# Side-Chain Replacements in a Minibinder Against Ribosomal Protein L9

The target was 50S ribosomal protein L9 from Pseudomonas.

Target sequence: DSRAAQLAELEVTITATAGDEGKLFGSIGTHDIADALTASGVEVQKSEVRLPNGTIRNVGEFDVAVHLHAEVEATVRVVVVAA

Starting binder sequence: SRFVEAIARVAEAGGPDAGRQVRQLFRAYDREEARRNPGGGSLDAELDFYAAVLNAAPPEAARLVYDYYIPDQLTEAERRELRRERRRQRRRNQ

Co-folded model of the target and the binder:
């Protein structure tokens, strides 16, 4: 009820190094997303973040699942922008 | 390169901030690469760099660098390619 409700209304922005067409140098992974969520005020561990299709390698908007407990899942909007 | 040595040194020294410092140095490398190659990242270049860092560090430090950063950045298939690149570099350096 607490973290799941907070995450459902949350959008986090992550600044990343990107080329002219939006392709990242490196990628945005579960640790980066967990850190952004924790910095926004909702404590999230990297093990709770799910990226089933691999890491994010382009700027854009992504819906990311967060598994808080075995039967509790939330979706958070992650916006990756070029630095 | 200076980033290879810097990351290996931070991992070798350890400490409570080593993971954050390693990640910050990898990100700094990305920024420098963007100045040199504005078209965007290249997986081959990333794997070459990651392999160089892991080969430069003593074995325990290399494991820590890997644990702090690499699995978060690569798929399993890409991690297999990283292992191959590490071996290629070692053969060239013998």
């Amino acid at each position: 009820d607490s973290r799941a409700a907070q995450l459902a209304e949350l959008e986090v922005t992550i600044t990343a190094t990107a080329g002219d067409e939006g392709k990242l140098f490196g990628s945005i992974g579960t640790h980066d997303i967990a850190d952004a969520l924790t910095a926004s005020g909702v404590e999230v561990q990297k093990s709770e973040v799910r990226l089933p299709n691999g890491t994010i390698r382009n700027v854009g908007e992504f819906d990311v699942a967060v598994h808080l407990h075995a039967e509790v899942e939330a979706t958070v909007r992650v916006v990756v922008v070029a630095a | 390169s200076r980033f290879v040595e810097a990351i290996a040194r931070v991992a070798e020294a350890g400490g409570p901030d080593a993971g954050r410092q390693v990640r910050q140095l990898f990100r700094a490398y990305d920024r420098e690469e963007a100045r040199r190659n504005p078209g965007g990242g290249s997986l081959d270049a990333e794997l070459d760099f990651y392999a160089a860092v892991l080969n430069a560090a003593p074995p325990e430090a290399a494991r820590l660098v890997y644990d702090y950063y690499i699995p978060d950045q690569l798929t399993e298939a890409e991690r297999r390619e990283l292992r191959r690149e590490r071996r290629r570099q070692r053969r060239r350096n013998q």

All structures and binding outcomes described here were computed predictions rather than measurements.

## Helix 2 and the following loop

The first step introduced Glu33Asp+Leu74Met into the binder. Glu33, in helix 2, lay against target Phe25, while the loop residue Leu74 grazed target Arg57. The prediction was for much worse binding. Asp33 still met Phe25, but Met74 made no stable contact. Binder Arg23 gained a salt bridge to target Asp35, and binder Gln73 lost its hydrogen bond to the backbone of target Ser27. That loss may have contributed, but the starting design was retained without a clear cause emerging.

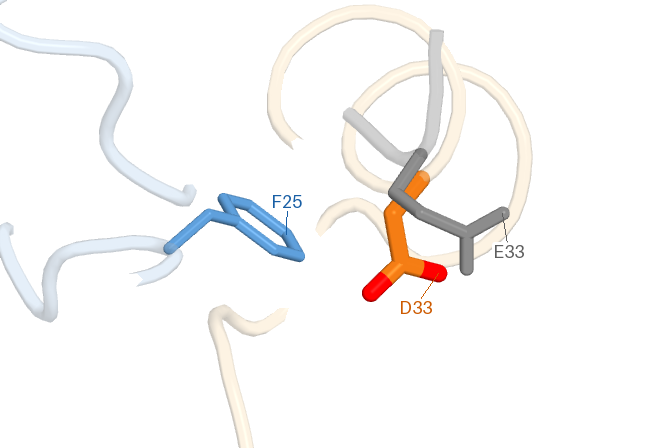
Glu33Asp is shown beside target Phe25, with the old side chain gray, the new one orange and target residues blue. In every panel, a dashed line is a polar contact in that particular model; the discussion ignores those that don't recur across predictions.

Step 2 combined Ala8Val+Gly39Arg. Ala8, in helix 1, had no lasting target contact, and the loop residue Gly39 brushed target Gly19 and Asp20. In the model, this pair outperformed the starting design and was carried forward. Val8 remained off the interface, and Arg39 added only a glancing contact with target Glu21. Such light contacts did not explain the gain.

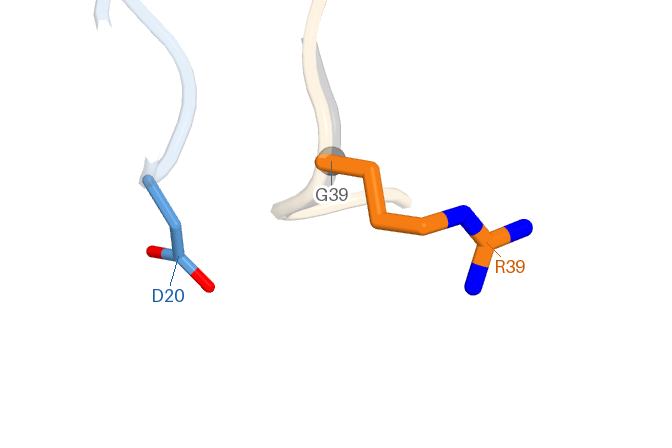
Gly39Arg is shown with target Asp20.

Step 3 made Arg23Leu+Gly41Leu. Arg23, in helix 2, stacked against and hydrogen-bonded to target His31 and formed a salt bridge with target Asp32. The backbone of the loop residue Gly41 bonded to target Lys23 and Leu24. Set against the best design so far, the variant's predicted binding was far inferior, and no reliable binding arrangement emerged. Leucine cannot supply arginine's polar interactions, although crowding of the loop at position 41 could also have been responsible.

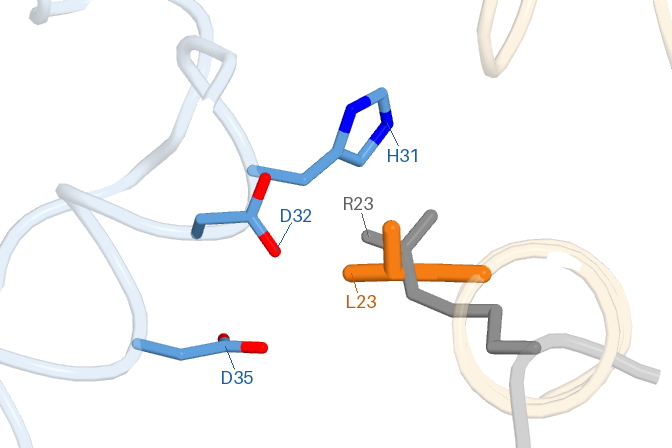
Arg23Leu is shown with target His31, Asp32 and Asp35.

In step 4, Ala34Glu+Pro38His altered a helix 2 alanine resting on target Phe25 and a loop proline whose backbone bonded to that of target Asp20. The computed effect was strongly unfavorable, and the binder could not be placed with confidence. A carboxylate may have fitted poorly beside the aromatic ring, or the loop may have needed proline's rigidity.

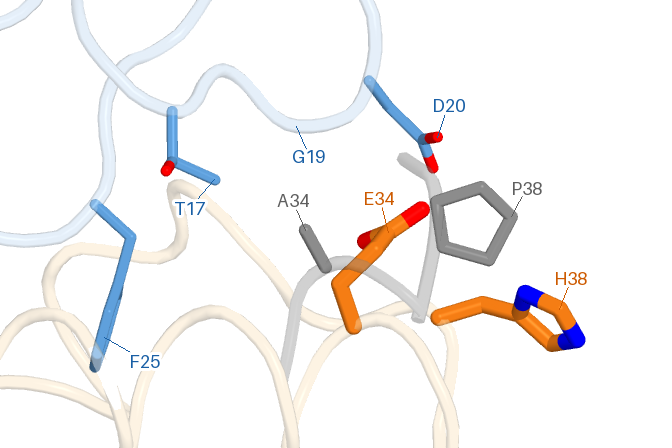
Pro38His and Ala34Glu are shown with target Thr17, Gly19, Asp20 and Phe25.

Step 5 introduced Asn37His+Leu64Arg. The loop residue Asn37 only skimmed target Phe25, and Leu64, in helix 4, had no regular target contact. The binder bearing this pair was predicted to outperform the best design so far, and took its place. His37 now packed on Phe25, Arg64 stayed clear of the target, and binder Gly41 lost its backbone bond to target Leu24. Contact between the two rings plausibly helped, although an indirect effect of Arg64 could not be excluded.

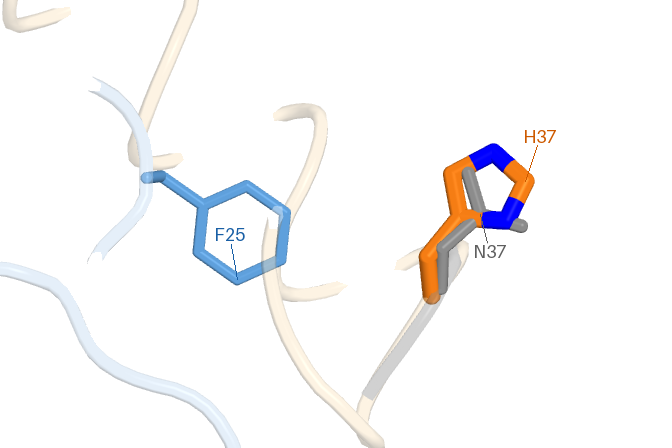
Asn37His is shown beside target Phe25.

Step 6 changed two loop positions through Gly41Pro+Pro71Asp. Gly41 still made a backbone hydrogen bond to target Lys23, whereas Pro71 had no persistent contact. Predicted binding was better, and both replacements were kept. Pro41 exchanged that bond for packing against target Lys23, Leu24 and Phe25, while binder His37 lost its packing on Phe25. Asp71 stayed off the target, but neighboring Asp72 gave up a salt bridge to target Lys46, settled against target Gly29 and bonded to the side chain and backbone of target Thr30. The gain may have come from proline's compact, rigid ring, from the reseating of Asp72, or from both.

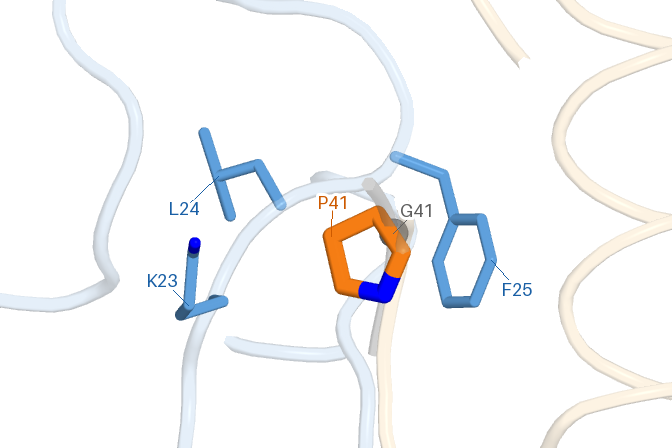
Gly41Pro is shown with target Lys23, Leu24 and Phe25.

## The loop at positions 72 and 73 and the charged helix residues

Step 7 removed two binder charges with Glu33Gln+Asp72Ser. Glu33 lay on target Phe25. Asp72 rested on target Gly29 and bonded to the target's Thr30 side chain and Thr30 and His31 backbone, despite the like charge of target Asp32 nearby. The pair was computed to underperform the best design so far by a wide margin. Gln33 kept its packing, but Ser72 retained only faint contacts. Aspartate is well suited to accepting hydrogen bonds from backbone amides at the start of a helix, as at target Thr30 and His31, and serine probably could not reproduce this.

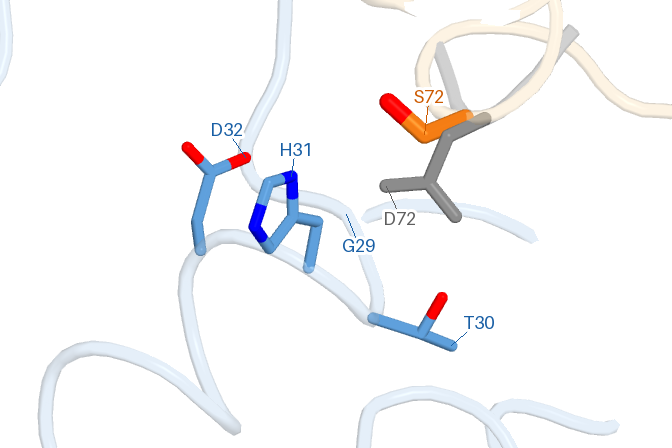
Asp72Ser is shown with target Gly29, Thr30, His31 and Asp32.

Step 8 tested Arg39Glu+Gln73Thr. Arg39 lightly touched target Gly19, Asp20 and Glu21. Gln73 bonded through its backbone to target Ser27, Thr55 and Arg57, while its side chain packed on Ser27 and bonded to Ser27 and Asp32 of the target. The variant's predicted binding was essentially indistinguishable from that of the best design so far, which was retained. Glu39 touched the same residues, Thr73 kept only the backbone bonds to Ser27 and Thr55, and binder Asp72 gained packing on target Thr30. Unless opposing effects cancelled, neither the positive charge at 39 nor the glutamine side chain was essential.

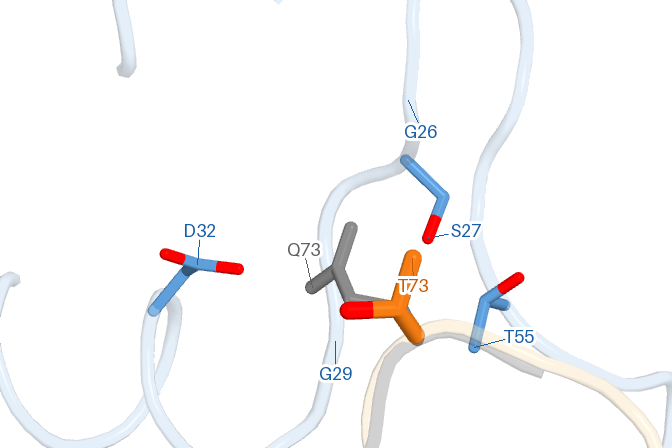
Gln73Thr is shown with target Gly26, Ser27, Gly29, Asp32 and Thr55.

Step 9 made Arg27Lys+Glu46Val. Binder Arg27, in helix 2, bonded to the backbone of target Ser27 and paired with target Asp32. Binder Glu46, in helix 3, formed a salt bridge with target Arg57. The modelled effect was highly unfavorable. Lys27 kept the salt bridge but not the backbone bond, Val46 made no stable contact, and binder Gln73 lost its bond to Asp32. Leaving Arg57 without this acidic partner was a plausible cause, although the lysine may have shared in the loss.

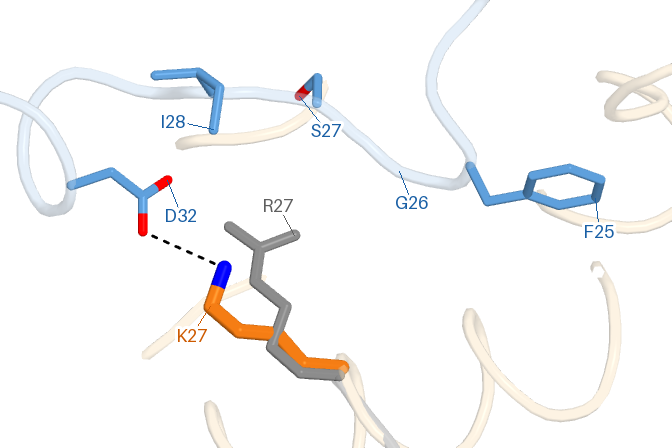
Arg27Lys is shown with target Phe25, Gly26, Ser27, Ile28 and Asp32.

Step 10, Pro41Arg+Glu46Arg, replaced the proline lying against target Lys23, Leu24 and Phe25 and the glutamate paired with target Arg57. This binder was predicted to fall far short of the best design so far. Arg41 packed only on Phe25 and bonded to its backbone. Arg46 reached target Gly26 and Ser27 but brought a positive charge close to Arg57. Binder Asp30 gained packing on target Thr17, while binder Gln73 lost bonds to target Ser27 and Asp32. Repulsion in place of a salt bridge, together with narrower packing at 41, probably outweighed the new contacts.

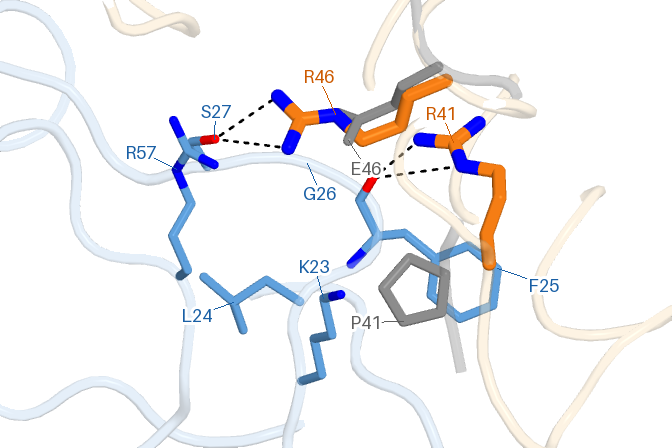
Glu46Arg and Pro41Arg are shown with target Lys23, Leu24, Phe25, Gly26, Ser27 and Arg57.

Step 11 applied Asp72Gly+Gln73Ser to the loop residues that bonded to target Thr30 and His31 and to target Ser27, Asp32, Thr55 and Arg57, respectively. Computed binding was worse. Gly72 only brushed the target, and Ser73 kept just the backbone bonds to Ser27 and Thr55. Binder Tyr69 came to rest on target His31, to which binder Arg23 no longer bonded. Since Thr73 had been tolerated with the same reduced contacts, the missing aspartate was the likelier cause.

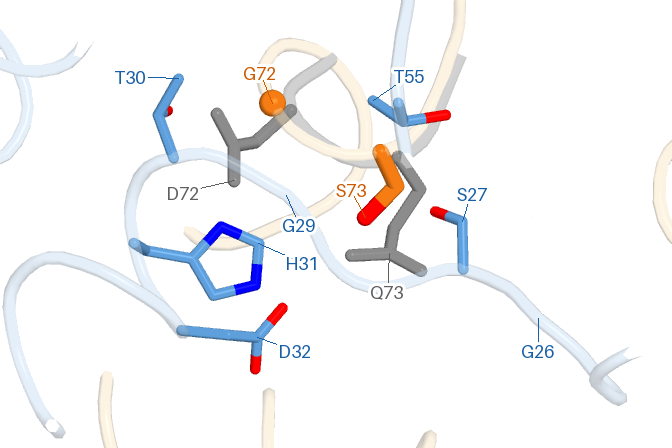
Gln73Ser and Asp72Gly are shown with target Gly26, Ser27, Gly29, Thr30, His31, Asp32 and Thr55.

In step 12, Ala34Arg+Glu78Leu replaced the alanine on target Phe25 and a helix 5 glutamate that formed a salt bridge with target Arg57. The pair ranked far below the best design so far in predicted binding and yielded no dependable complex. Arginine may have been too large for the alanine's site, and leucine could not pair with Arg57, but these effects were not separated.

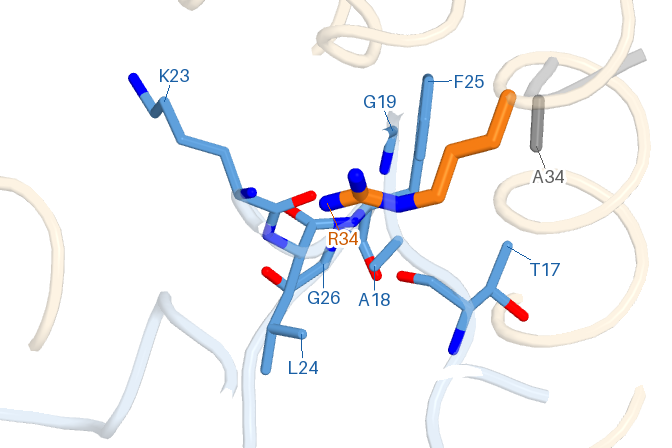
Ala34Arg, laid onto the earlier design's pose, is shown with target Thr17, Ala18, Gly19, Lys23, Leu24, Phe25 and Gly26.

Step 13 introduced Asp72Thr+Gln73Leu, again changing the aspartate bonded to target Thr30 and His31 and the glutamine lying on target Ser27. The variant's modelled binding was markedly inferior. Thr72 packed on His31 without hydrogen bonding, and Leu73 preserved only the backbone bonds to target Ser27 and Thr55. Packing apparently did not compensate for the carboxylate, and leucine may also have suited this polar site poorly.

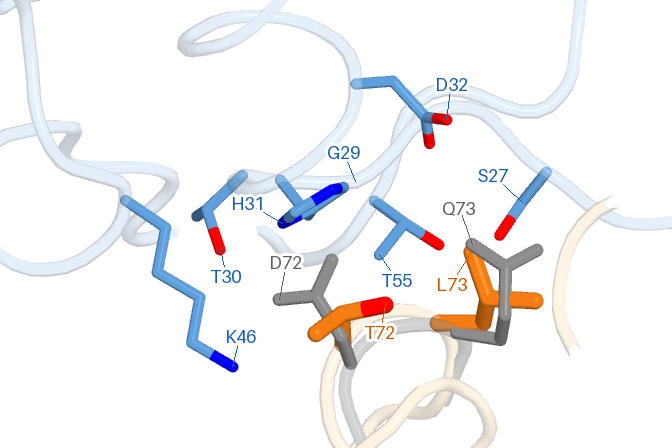
Gln73Leu and Asp72Thr are shown with target Ser27, Gly29, Thr30, His31, Asp32, Lys46 and Thr55.

## Helix faces and flanking loops

Step 14 made Arg27Gln+Asp30Phe in helix 2. Arg27 engaged target Asp32 and the backbone of target Ser27, while Asp30 lay against target Phe25. The pair had no appreciable predicted effect and was not adopted. Gln27 lost steady contact with the target, whereas Phe30 covered both Phe25 and Gly26. Either the arginine's interactions were dispensable or the added aromatic packing offset their loss.

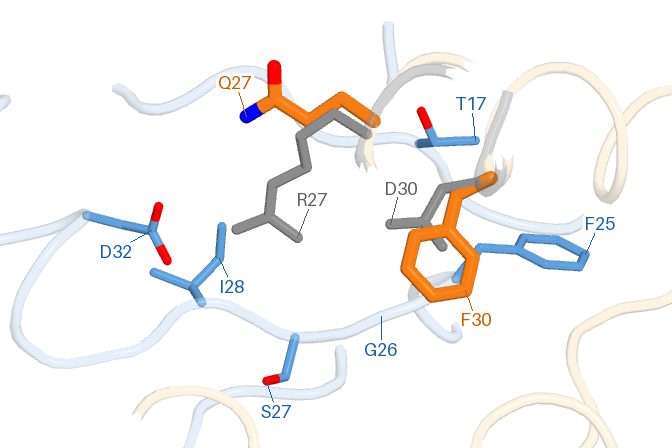
Asp30Phe and Arg27Gln are shown with target Thr17, Phe25, Gly26, Ser27, Ile28 and Asp32.

Step 15, Arg39Ser+Thr75Met, changed loop residues that only grazed the target, the first at Gly19, Asp20 and Glu21 and the second at Gly54. The resulting binder greatly underperformed the best design so far in the prediction. Ser39 formed a backbone bond with Asp20, and Met75 packed on Gly54. Binder Asp72 gained packing on target Thr30 and a salt bridge to target Lys46, while binder Gln73 lost its bond to target Asp32. These changes, mostly gains, did not account for the decline.

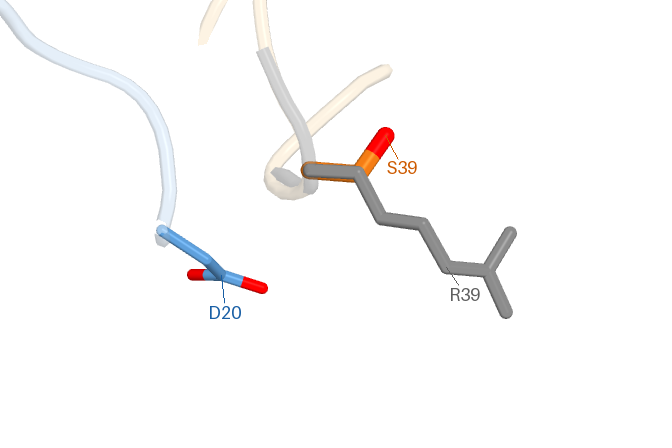
Arg39Ser is shown with target Asp20.

Step 16 introduced Arg23Leu+Asp72Leu. Arg23 packed on and bonded to target His31, and Asp72 bonded to target Thr30 and the His31 backbone. The prediction was for much worse binding, with no trustworthy placement of the binder. Removing both polar partners of His31 probably left this part of the interface unanchored.

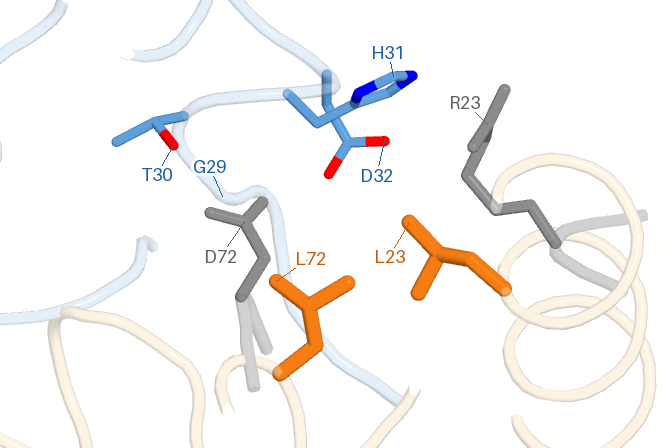
Asp72Leu and Arg23Leu, laid onto the earlier design's pose, are shown with target Gly29, Thr30, His31 and Asp32.

Step 17 tested Leu43Ile+Asp72Leu, pairing the same replacement of the aspartate at target Thr30 and His31 with a change to a helix 3 leucine that skimmed target Arg57. Its computed standing was far below the best design so far. Ile43 touched Arg57 just as lightly, but Leu72 merely brushed target His31 and Thr55, and binder Gln73 lost bonds to target Asp32 and Thr55. Given the conservative change at 43, the loss of the aspartate's hydrogen bonds was the more probable explanation.

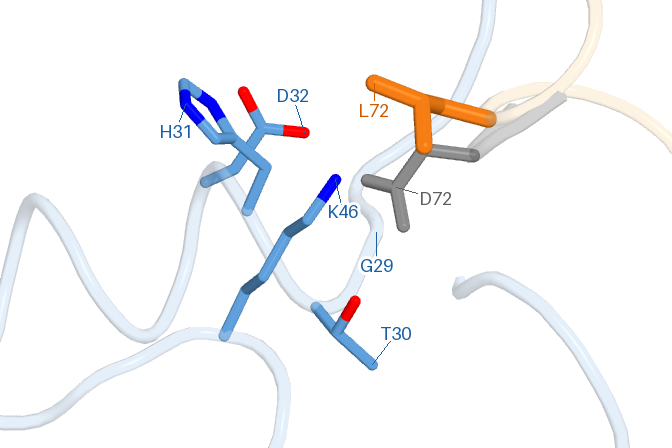
Asp72Leu is shown with target Gly29, Thr30, His31, Asp32 and Lys46.

In step 18, Arg23Glu+Arg27Tyr replaced the helix 2 arginines that engaged target His31 and target Ser27 and Asp32, respectively. The variant's predicted binding was greatly inferior. Glu23 lost His31 and placed a negative charge near Asp32, which Tyr27 only grazed. Binder Asp72 lost its bond to the backbone of target Thr30, and binder Gln73 its bond to Asp32. Repulsion at an acidic site stripped of its positive neighbors was a likely reason.

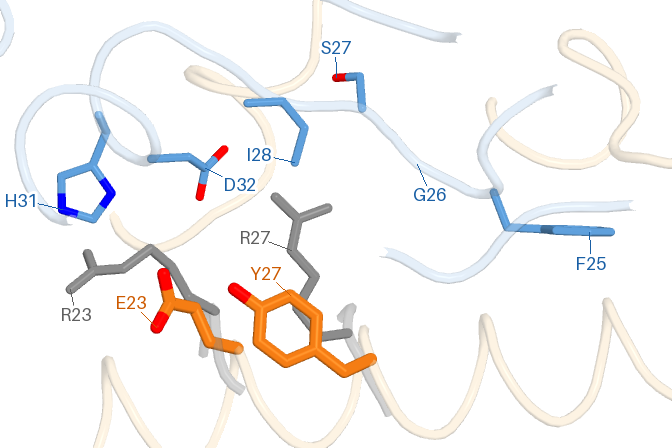
Arg27Tyr and Arg23Glu are shown with target Phe25, Gly26, Ser27, Ile28, His31 and Asp32.

Step 19 made Ala34Gly+Tyr50Asn. Ala34 rested on target Phe25, and Tyr50, in helix 3, lightly touched target Gly26. The computed effect was strongly unfavorable. Gly34 only skimmed target Thr17 and Phe25, and Asn50 had no stable contact. Losing the methyl group probably weakened the packing, and either replacement may also have destabilized its helix.

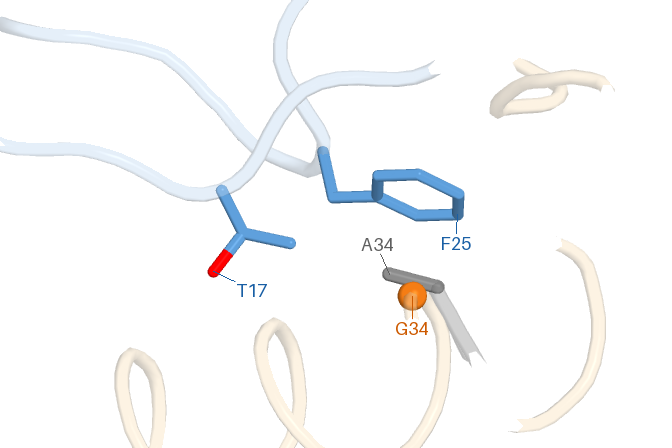
Ala34Gly is shown with target Thr17 and Phe25.

## The interface as a whole

The best design overall came from step 6 and carried Ala8Val+Asn37His+Gly39Arg+Gly41Pro+Leu64Arg+Pro71Asp. It was predicted to bind far better than the starting design, with a confidently modelled interface.

Final binder sequence: SRFVEAIVRVAEAGGPDAGRQVRQLFRAYDREEARRHPRGPSLDAELDFYAAVLNAAPPEAARRVYDYYIDDQLTEAERRELRRERRRQRRRNQ

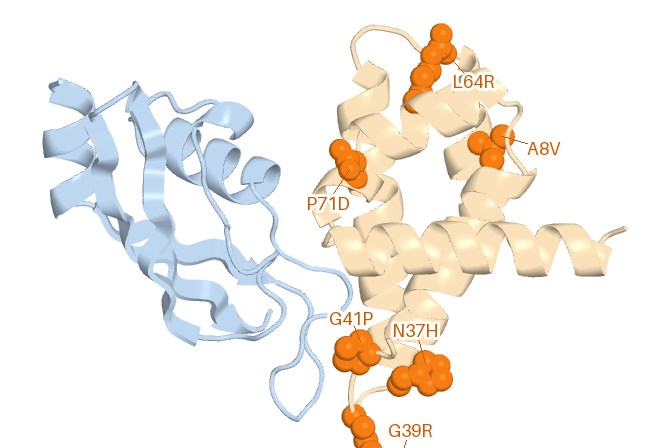
The whole final complex is shown with the target pale blue, the binder pale orange and side chains that differ from the start as orange spheres.

Because replacements were made in pairs, the preferences at individual positions remained inferences. The predictions most consistently favored aspartate at binder position 72, bonding to target Thr30 and His31, since every variant lacking it fared worse. They also favored Arg23 against target His31, and acidic residues at binder positions 46 and 78 facing target Arg57. Binder position 73 supplied backbone bonds to target Ser27 and Thr55, with either glutamine or threonine. Binder Arg27 paired with target Asp32 but could be given up when Phe30 was introduced alongside.

Around target Phe25, the predictions favored close packing by binder residues 30 and 33, a small alanine at 34 and proline at 41, with Pro38 holding a backbone bond to target Asp20. They argued against long charged side chains or glycine at 34, leucine at 23 or 72, and like charges at 23 and 46 facing target Asp32 and Arg57, respectively. Additional contacts alone did not ensure better predicted binding, and the favored design combined this compact packing with well-matched polar partners.